Client: The target is a CobQ/CobB/MinD/ParA nucleotide binding domain-containing protein from Streptomycetaceae.

Target sequence: MFIVNISPRTAGKTTNSGWLSKALYERGHRVKGFDADHSQQWIQWHEDAKAVEEKAEGEGKGVGFPFEIVSAATPRFHHQHSVPDNVIGVVDCGHSENHPEITDSLLRVADLALVHMSPTSSDFQRLTEPMEGTPLKDMITRSAPLRETTVAPPAWVLLNRVVHNAGSTRAYRNKLKDLGWNVLTTTIPRNEEFANSTLGPVYDADDTNFGALVTELERKGLIK

Starting minibinder: MKLNKKDKEQLIIYATALIMFLDFVEKQYDSGKYSKDDEEFNEFVVDFLIDLANETKEFLESKL

Predicted complex (target, then binder):
Amino acid sequence: MFIVNISPRTAGKTTNSGWLSKALYERGHRVKGFDADHSQQWIQWHEDAKAVEEKAEGEGKGVGFPFEIVSAATPRFHHQHSVPDNVIGVVDCGHSENHPEITDSLLRVADLALVHMSPTSSDFQRLTEPMEGTPLKDMITRSAPLRETTVAPPAWVLLNRVVHNAGSTRAYRNKLKDLGWNVLTTTIPRNEEFANSTLGPVYDADDTNFGALVTELERKGLIK
Amino acid sequence: MKLNKKDKEQLIIYATALIMFLDFVEKQYDSGKYSKDDEEFNEFVVDFLIDLANETKEFLESKL
Repeated sequence: MFIVNISPRTAGKTTNSGWLSKALYERGHRVKGFDADHSQQWIQWHEDAKAVEEKAEGEGKGVGFPFEIVSAATPRFHHQHSVPDNVIGVVDCGHSENHPEITDSLLRVADLALVHMSPTSSDFQRLTEPMEGTPLKDMITRSAPLRETTVAPPAWVLLNRVVHNAGSTRAYRNKLKDLGWNVLTTTIPRNEEFANSTLGPVYDADDTNFGALVTELERKGLIK
Repeated sequence: MKLNKKDKEQLIIYATALIMFLDFVEKQYDSGKYSKDDEEFNEFVVDFLIDLANETKEFLESKL
């Protein structure tokens, strides 16, 4: 199945893709990563993590992410990439504002779309009433006739980079629900552990909020 | 109430989710990453547990 990490424009999606993938792996899922961002930040992170581990443990001992991560920043993703039924493909998509054609391709094959948003007015505006381009909800809706199921993929908002303002988080969750979005209860906090993680390997992801995220996805039947 | 095999598996999933989440919460407190006075983390914990309880209740009600 494909889990696609998408947003109009928000920071921390690559970080979330890596941590989620590692939490899924630690939980016992088979995982494959897809770097669908032209910046190739996840692939670079993987190589940097291997280098850190090799410096600590010796040449040839670097692992980085313990699964394959492939370059996949293409508007032809729906033709070029697949995973076996027993593999979870985690896709890090570039901002849909910049490359809507890649987002469109991913939405044709997504089994779950995770929509990343910080609980801020600017991220809310970009999601609901963007200055440029098509609102992401409309992109999700327009994918339906291009899918085998003729039904839009399940889409759930993940609130990320959450800071000490529980009132703001609750207010934006309610606004999103009033607009018909499904919103996950699990949130990803803004902290230094996640912000600095792209410099090295990810350990014990199941012991973080990403473990709670996997638990929520499993109990909701959004992943197997 | 009648529960088929898939229904019984779903109830095991809910029970497993509760156990795993409570283990996660205990680890956060034991490591000192969050104190028991952290209002934002405690609100998340309560909200997650309420959401799980409501899903389990709604599932069981759908089988009456």

Consultant: All structures and binding outcomes here are computed predictions, and none has been measured.

Client: In the first trial, does E40D/F44Y/L52R in the binder do anything to binding?

Consultant: Yes, it greatly weakens predicted binding, leaving no reliable pose. On the binder's second helix, E40 grazed the target's V163–A166 loop, F44 lay against T185 and T186, and L52 against R219. An arginine beside R219 could be repelled, but the swaps can't be judged separately.

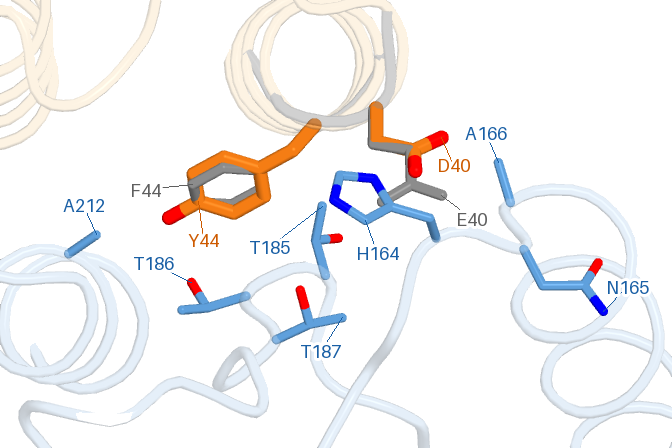
F44Y/E40D overlaid on the earlier pose near target H164, T185 and T186, with old side chains gray, new ones orange and target residues blue. The close-ups each come from a single predicted structure, whose polar contacts are dashed; only those that persist from model to model count as bonds in the text.

Client: Does Y14Q give better affinity than the starting design?

Consultant: No, predicted affinity is about equal. Y14, on the first helix, rests against the target's R219, while glutamine hydrogen-bonds to that residue's backbone. The ring seems dispensable here.

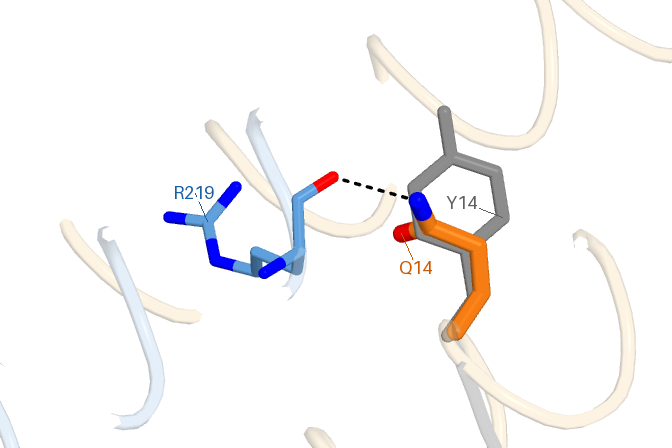
Y14Q beside target R219.

Client: Quick check on Q28R: gain, loss, or wash?

Consultant: A predicted wash. Arginine keeps this first-helix position's hydrogen bond to the target's D207 backbone and adds a salt bridge to E193. Exposed charge pairs often earn little, since water already solvates them well.

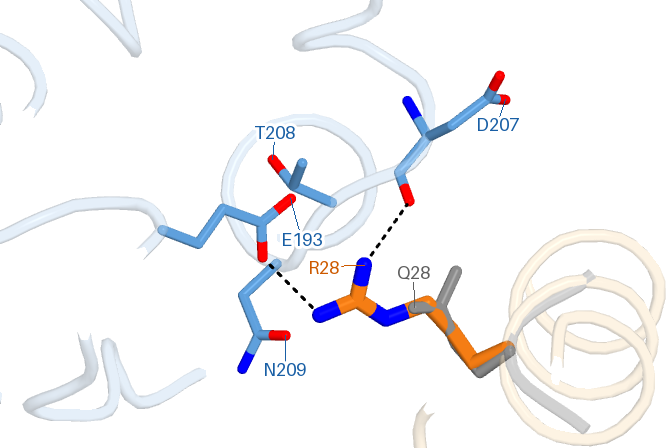
Q28R near target E193 and D207.

Client: Does E55D affect binding at all?

Consultant: Not really, it's predicted to be neutral. The shorter acid still pairs with the target's R219 and K220. Elsewhere, binder E40 gains a hydrogen bond to the A166 backbone, while I13 and F48 lose contact with R219.

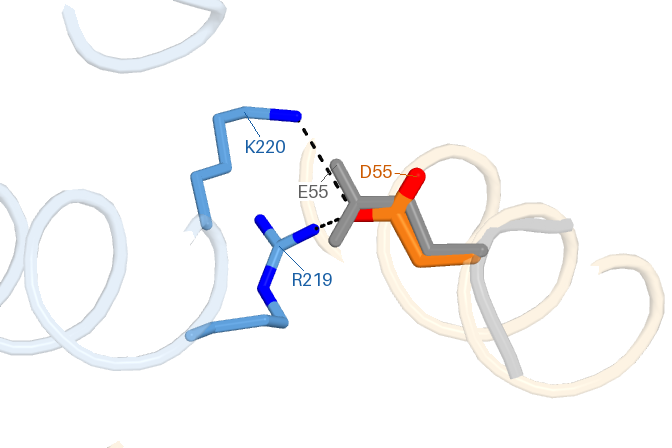
E55D with target R219 and K220.

Client: Would E40W improve affinity?

Consultant: No, it's modelled as about equal. Glutamate only skimmed the target's loop, whereas tryptophan settles against H164 and P189. There is room for bulk, but no evident reward.

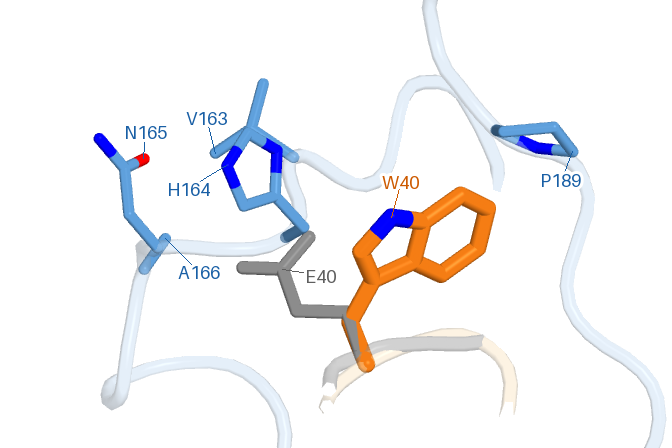
E40W near target H164 and P189.

Client: Is F48H a gain, loss, or wash?

Consultant: A wash in the predictions. From the second helix, F48 touches the target's T185, T215, E216 and R219. Histidine lies against T185 and T186 instead and hydrogen-bonds to the T186 backbone, perhaps offsetting the lost packing.

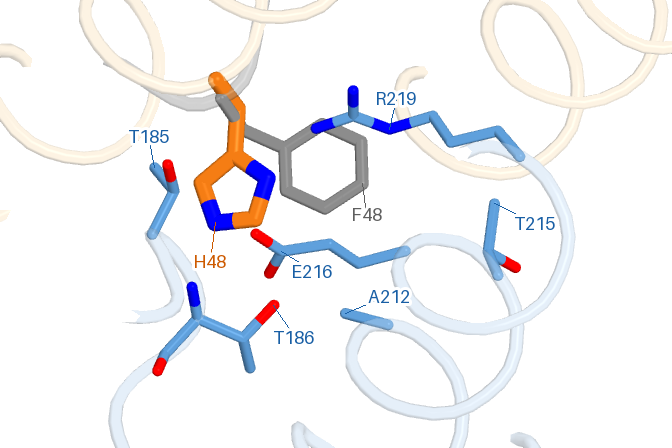
F48H among target T185, T186, T215, E216 and R219.

Client: Does F24R/Q28K/F44Q change binding?

Consultant: Yes, predicted binding is far weaker, with no trustworthy placement of the binder. F24 covered the target's D207, T208, N209 and A212, Q28 bonded to the D207 backbone, and F44 covered T185 and T186. Losing aromatic packing on both helices is a plausible cause, though no swap is isolated.

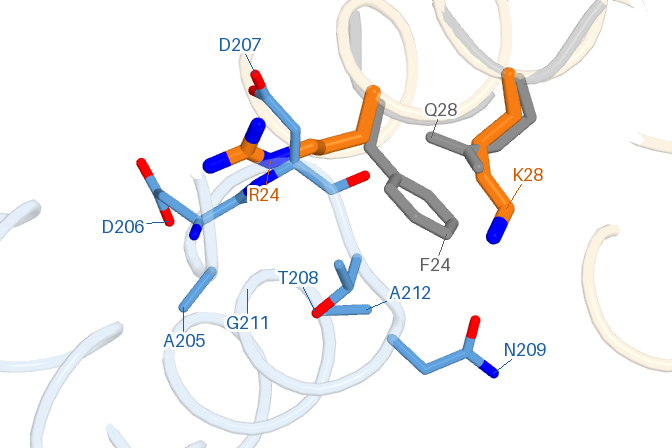
F24R/Q28K superimposed on the earlier pose near target D207, T208, N209 and A212.

Client: Does M20R beat the starting design on affinity?

Consultant: Yes, predicted affinity is better, so this becomes the current lead. Methionine, on the first helix, leaned on the target's R27. Arginine keeps that contact and reaches D206 for a salt bridge, which apparently outweighs having a like charge nearby.

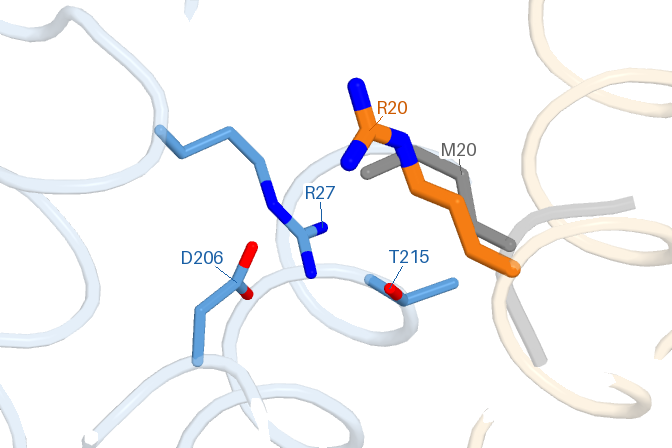
M20R with target R27 and D206.

Client: And Q10I/K27H/E39D: gain, loss, or wash?

Consultant: A predicted loss. Binder K27 had a salt bridge with the target's D207, which mostly uncharged histidine merely touches. Positions 10 and 39 lose their faint contacts with R219 and A166. I suspect the missing salt bridge, but the other swaps may contribute.

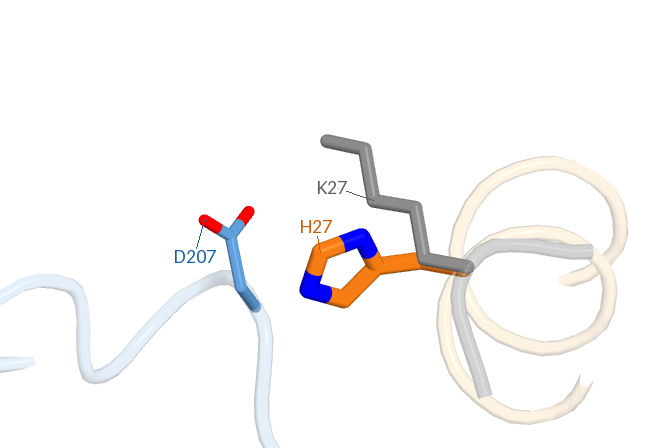
K27H beside target D207.

Client: Does F24H do anything to binding?

Consultant: Yes, it sharply weakens predicted binding. Histidine touches the target's T208 and hydrogen-bonds to N209, but gives up phenylalanine's packing against D207 and A212. This patch appears to need a broad hydrophobic face more than a polar partner.

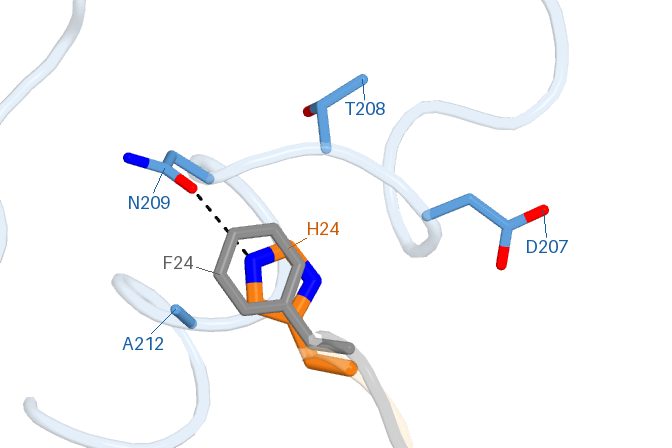
F24H against target D207, T208, N209 and A212.

Client: Does A17S/E43D/E55Q give better affinity than the current lead?

Consultant: Yes, predicted affinity improves, and all three swaps carry forward. S17 touches the target's R219 as alanine did. D43 keeps the salt bridge to R170 and now packs against it too. Q55 trades salt bridges with R219 and K220 for hydrogen bonds to R219, including its backbone. Binder E40 also engages N165 and G167, while Y14 leaves R219. No single swap can take the credit.

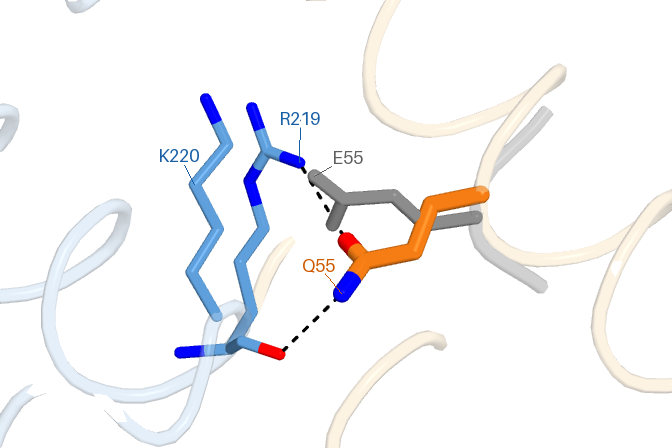
E55Q with target R219 and K220.

Client: Quick check on Q55W: gain, loss, or wash?

Consultant: A large predicted loss. Tryptophan rests on the target's K220 and forfeits the hydrogen bonds to R219. Farther away, binder D38, E39 and E40 lose contacts with H164, N165 and G167. The bulky ring may disturb how the whole second helix sits.

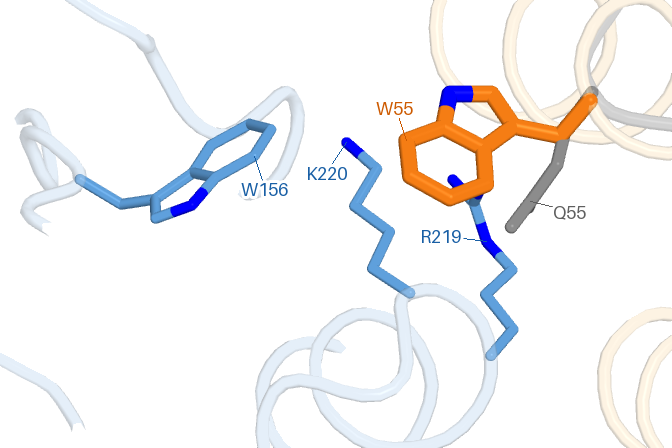
Q55W near target W156, R219 and K220.

Client: Does F48E make any difference to binding?

Consultant: Not really, it's computed to be neutral. Glutamate replaces packing on the target's T215, E216 and R219 with a hydrogen bond to T185 and a salt bridge to R219, while sitting near the like-charged E216. These effects may roughly cancel.

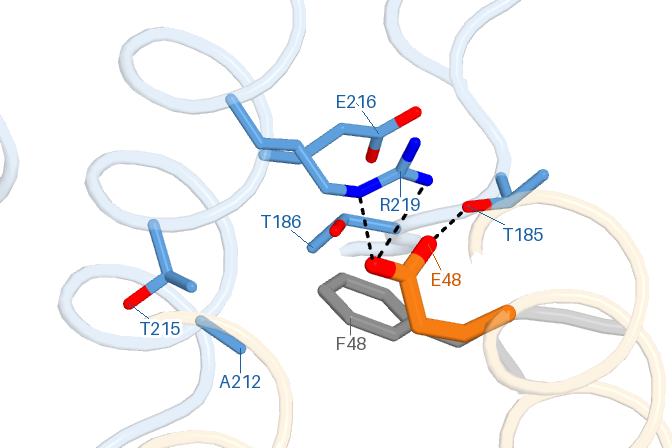
F48E among target T185, E216 and R219.

Client: Does S17W/Q28Y/F44N raise affinity over the current lead?

Consultant: No, predicted affinity is far poorer, and the pose shifts. W17 reaches the target's T215, E218 and R219, but Y28 loses the backbone bond to D207, and N44 keeps T185 without T186. Binder I13, F21 and E40 also lose packing. This trial alone can't apportion the blame.

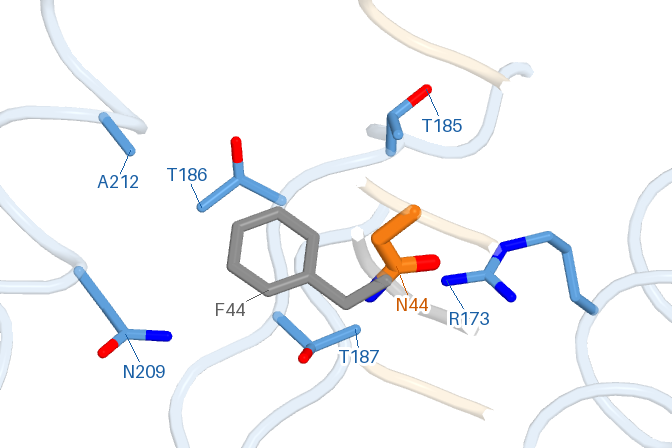
F44N near target T185 and T186.

Client: Gain, loss, or wash for F48W?

Consultant: A predicted gain, and it joins the current lead. Tryptophan keeps the target's T215, E216 and R219, extends across T185 and T186, and hydrogen-bonds to T186. Binder D51 gains a hydrogen bond to T185, although E39 and E40 lose some loop contacts. Histidine and glutamate each traded packing for polar bonds, whereas tryptophan supplies both, which may explain its advantage.

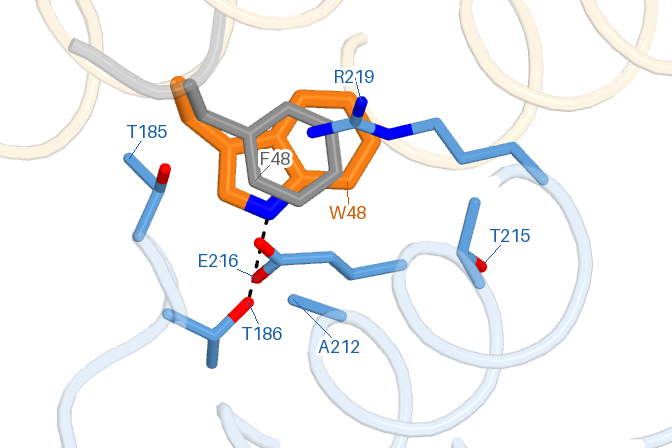
F48W with target T185, T186, T215, E216 and R219.

Client: Does S17W by itself alter binding?

Consultant: Yes, it weakens predicted binding greatly. Serine touched only the target's R219, and tryptophan adds T215 and E218. Yet binder I13 loses R219 and D51 loses T185, despite new loop contacts from Y34 and E40. The ring probably wedges the binder out of its preferred seating.

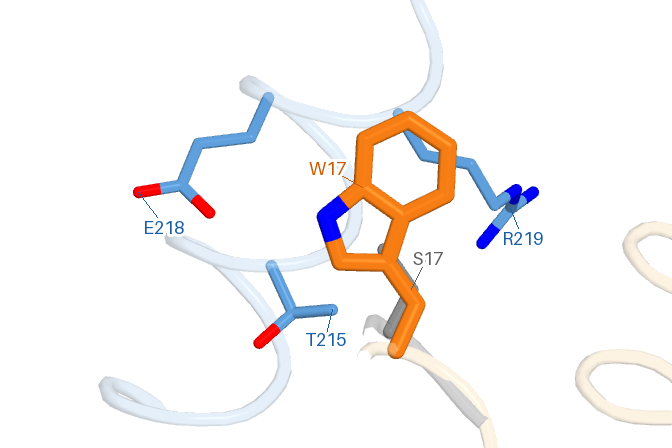
S17W against target T215, E218 and R219.

Client: Does Y14Q/D47A/Q55M offer better affinity than the current lead?

Consultant: No, predicted affinity is poorer. Q14 has no stable target contact, A47 abandons salt bridges with R170 and R173, and M55 touches R219 without hydrogen-bonding to it. Binder Q10 gains a bond to the R219 backbone, while D51 loses its bond to T185. Y14Q was neutral earlier, so I suspect the other swaps, without being able to separate them.

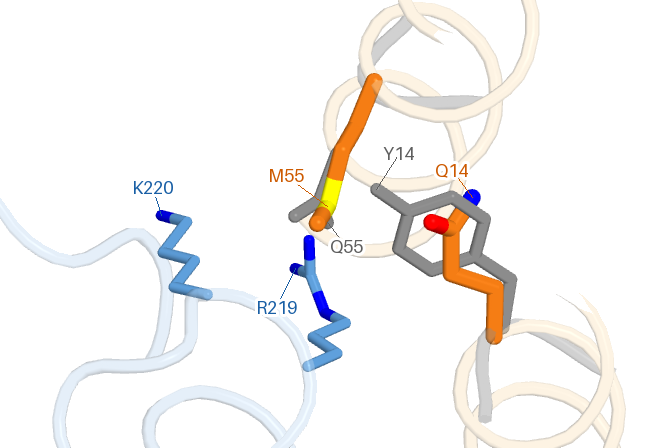
Q55M/Y14Q near target R219 and K220.

Client: Is S17A a gain, loss, or wash?

Consultant: A predicted wash, so serine stays. Both small residues touch the target's R219. Small size seems to matter more than the hydroxyl, suggesting that the earlier three-swap gain owed more to E43D, E55Q or both.

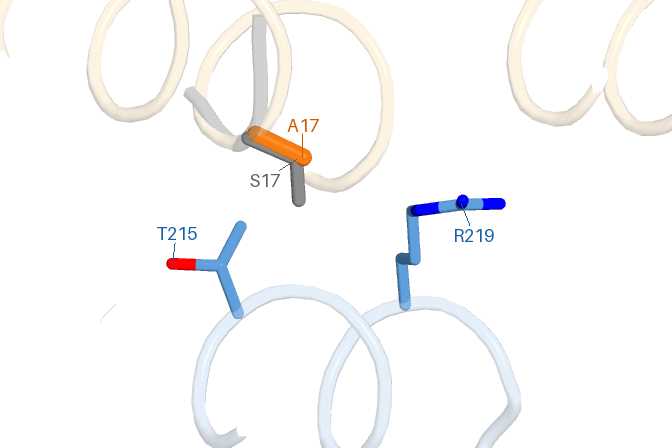
S17A near target T215 and R219.

Client: Which design is best overall?

Consultant: The one carrying A17S/M20R/E43D/F48W/E55Q. It has a confidently modelled interface and is predicted to bind far better than the start.

Final sequence: MKLNKKDKEQLIIYATSLIRFLDFVEKQYDSGKYSKDDEEFNDFVVDWLIDLANQTKEFLESKL

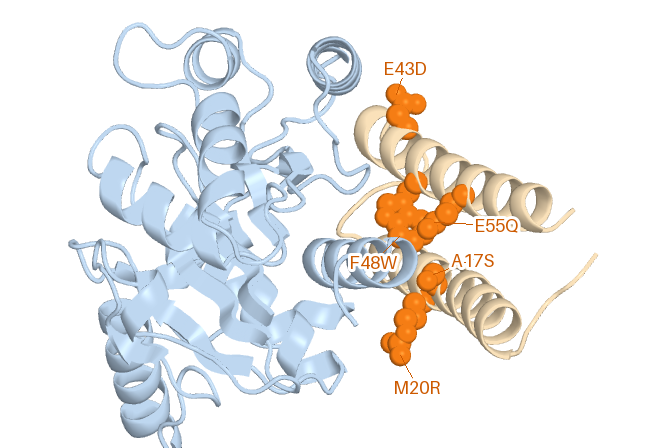
The final complex, with the target pale blue, the binder pale orange and side chains changed from the start as orange spheres.

Client: What does this target want from a binder?

Consultant: The predictions favor aromatic packing on both helices: F24 over the target's D207–N209 stretch and A212, and W48 spanning T185, T186 and the helix bearing R219. F44 is worth retaining, though it was only ever replaced alongside other swaps.

They favor arginine at binder position 20, although its D206 salt bridge is absent from the final model. Less directly, they support K27 facing the target's D207, and acids at 43 and 47 facing R170 and R173. Around R219, where binder I13, D51 and L52 also sit, they favor a small residue at 17 and a polar one such as glutamine at 55.

Binder positions 14, 28 and 40 each tolerate a swap without predicted benefit. Avoid tryptophan at 17 or 55 and histidine at 24, and be wary of new contacts that come at the expense of existing ones.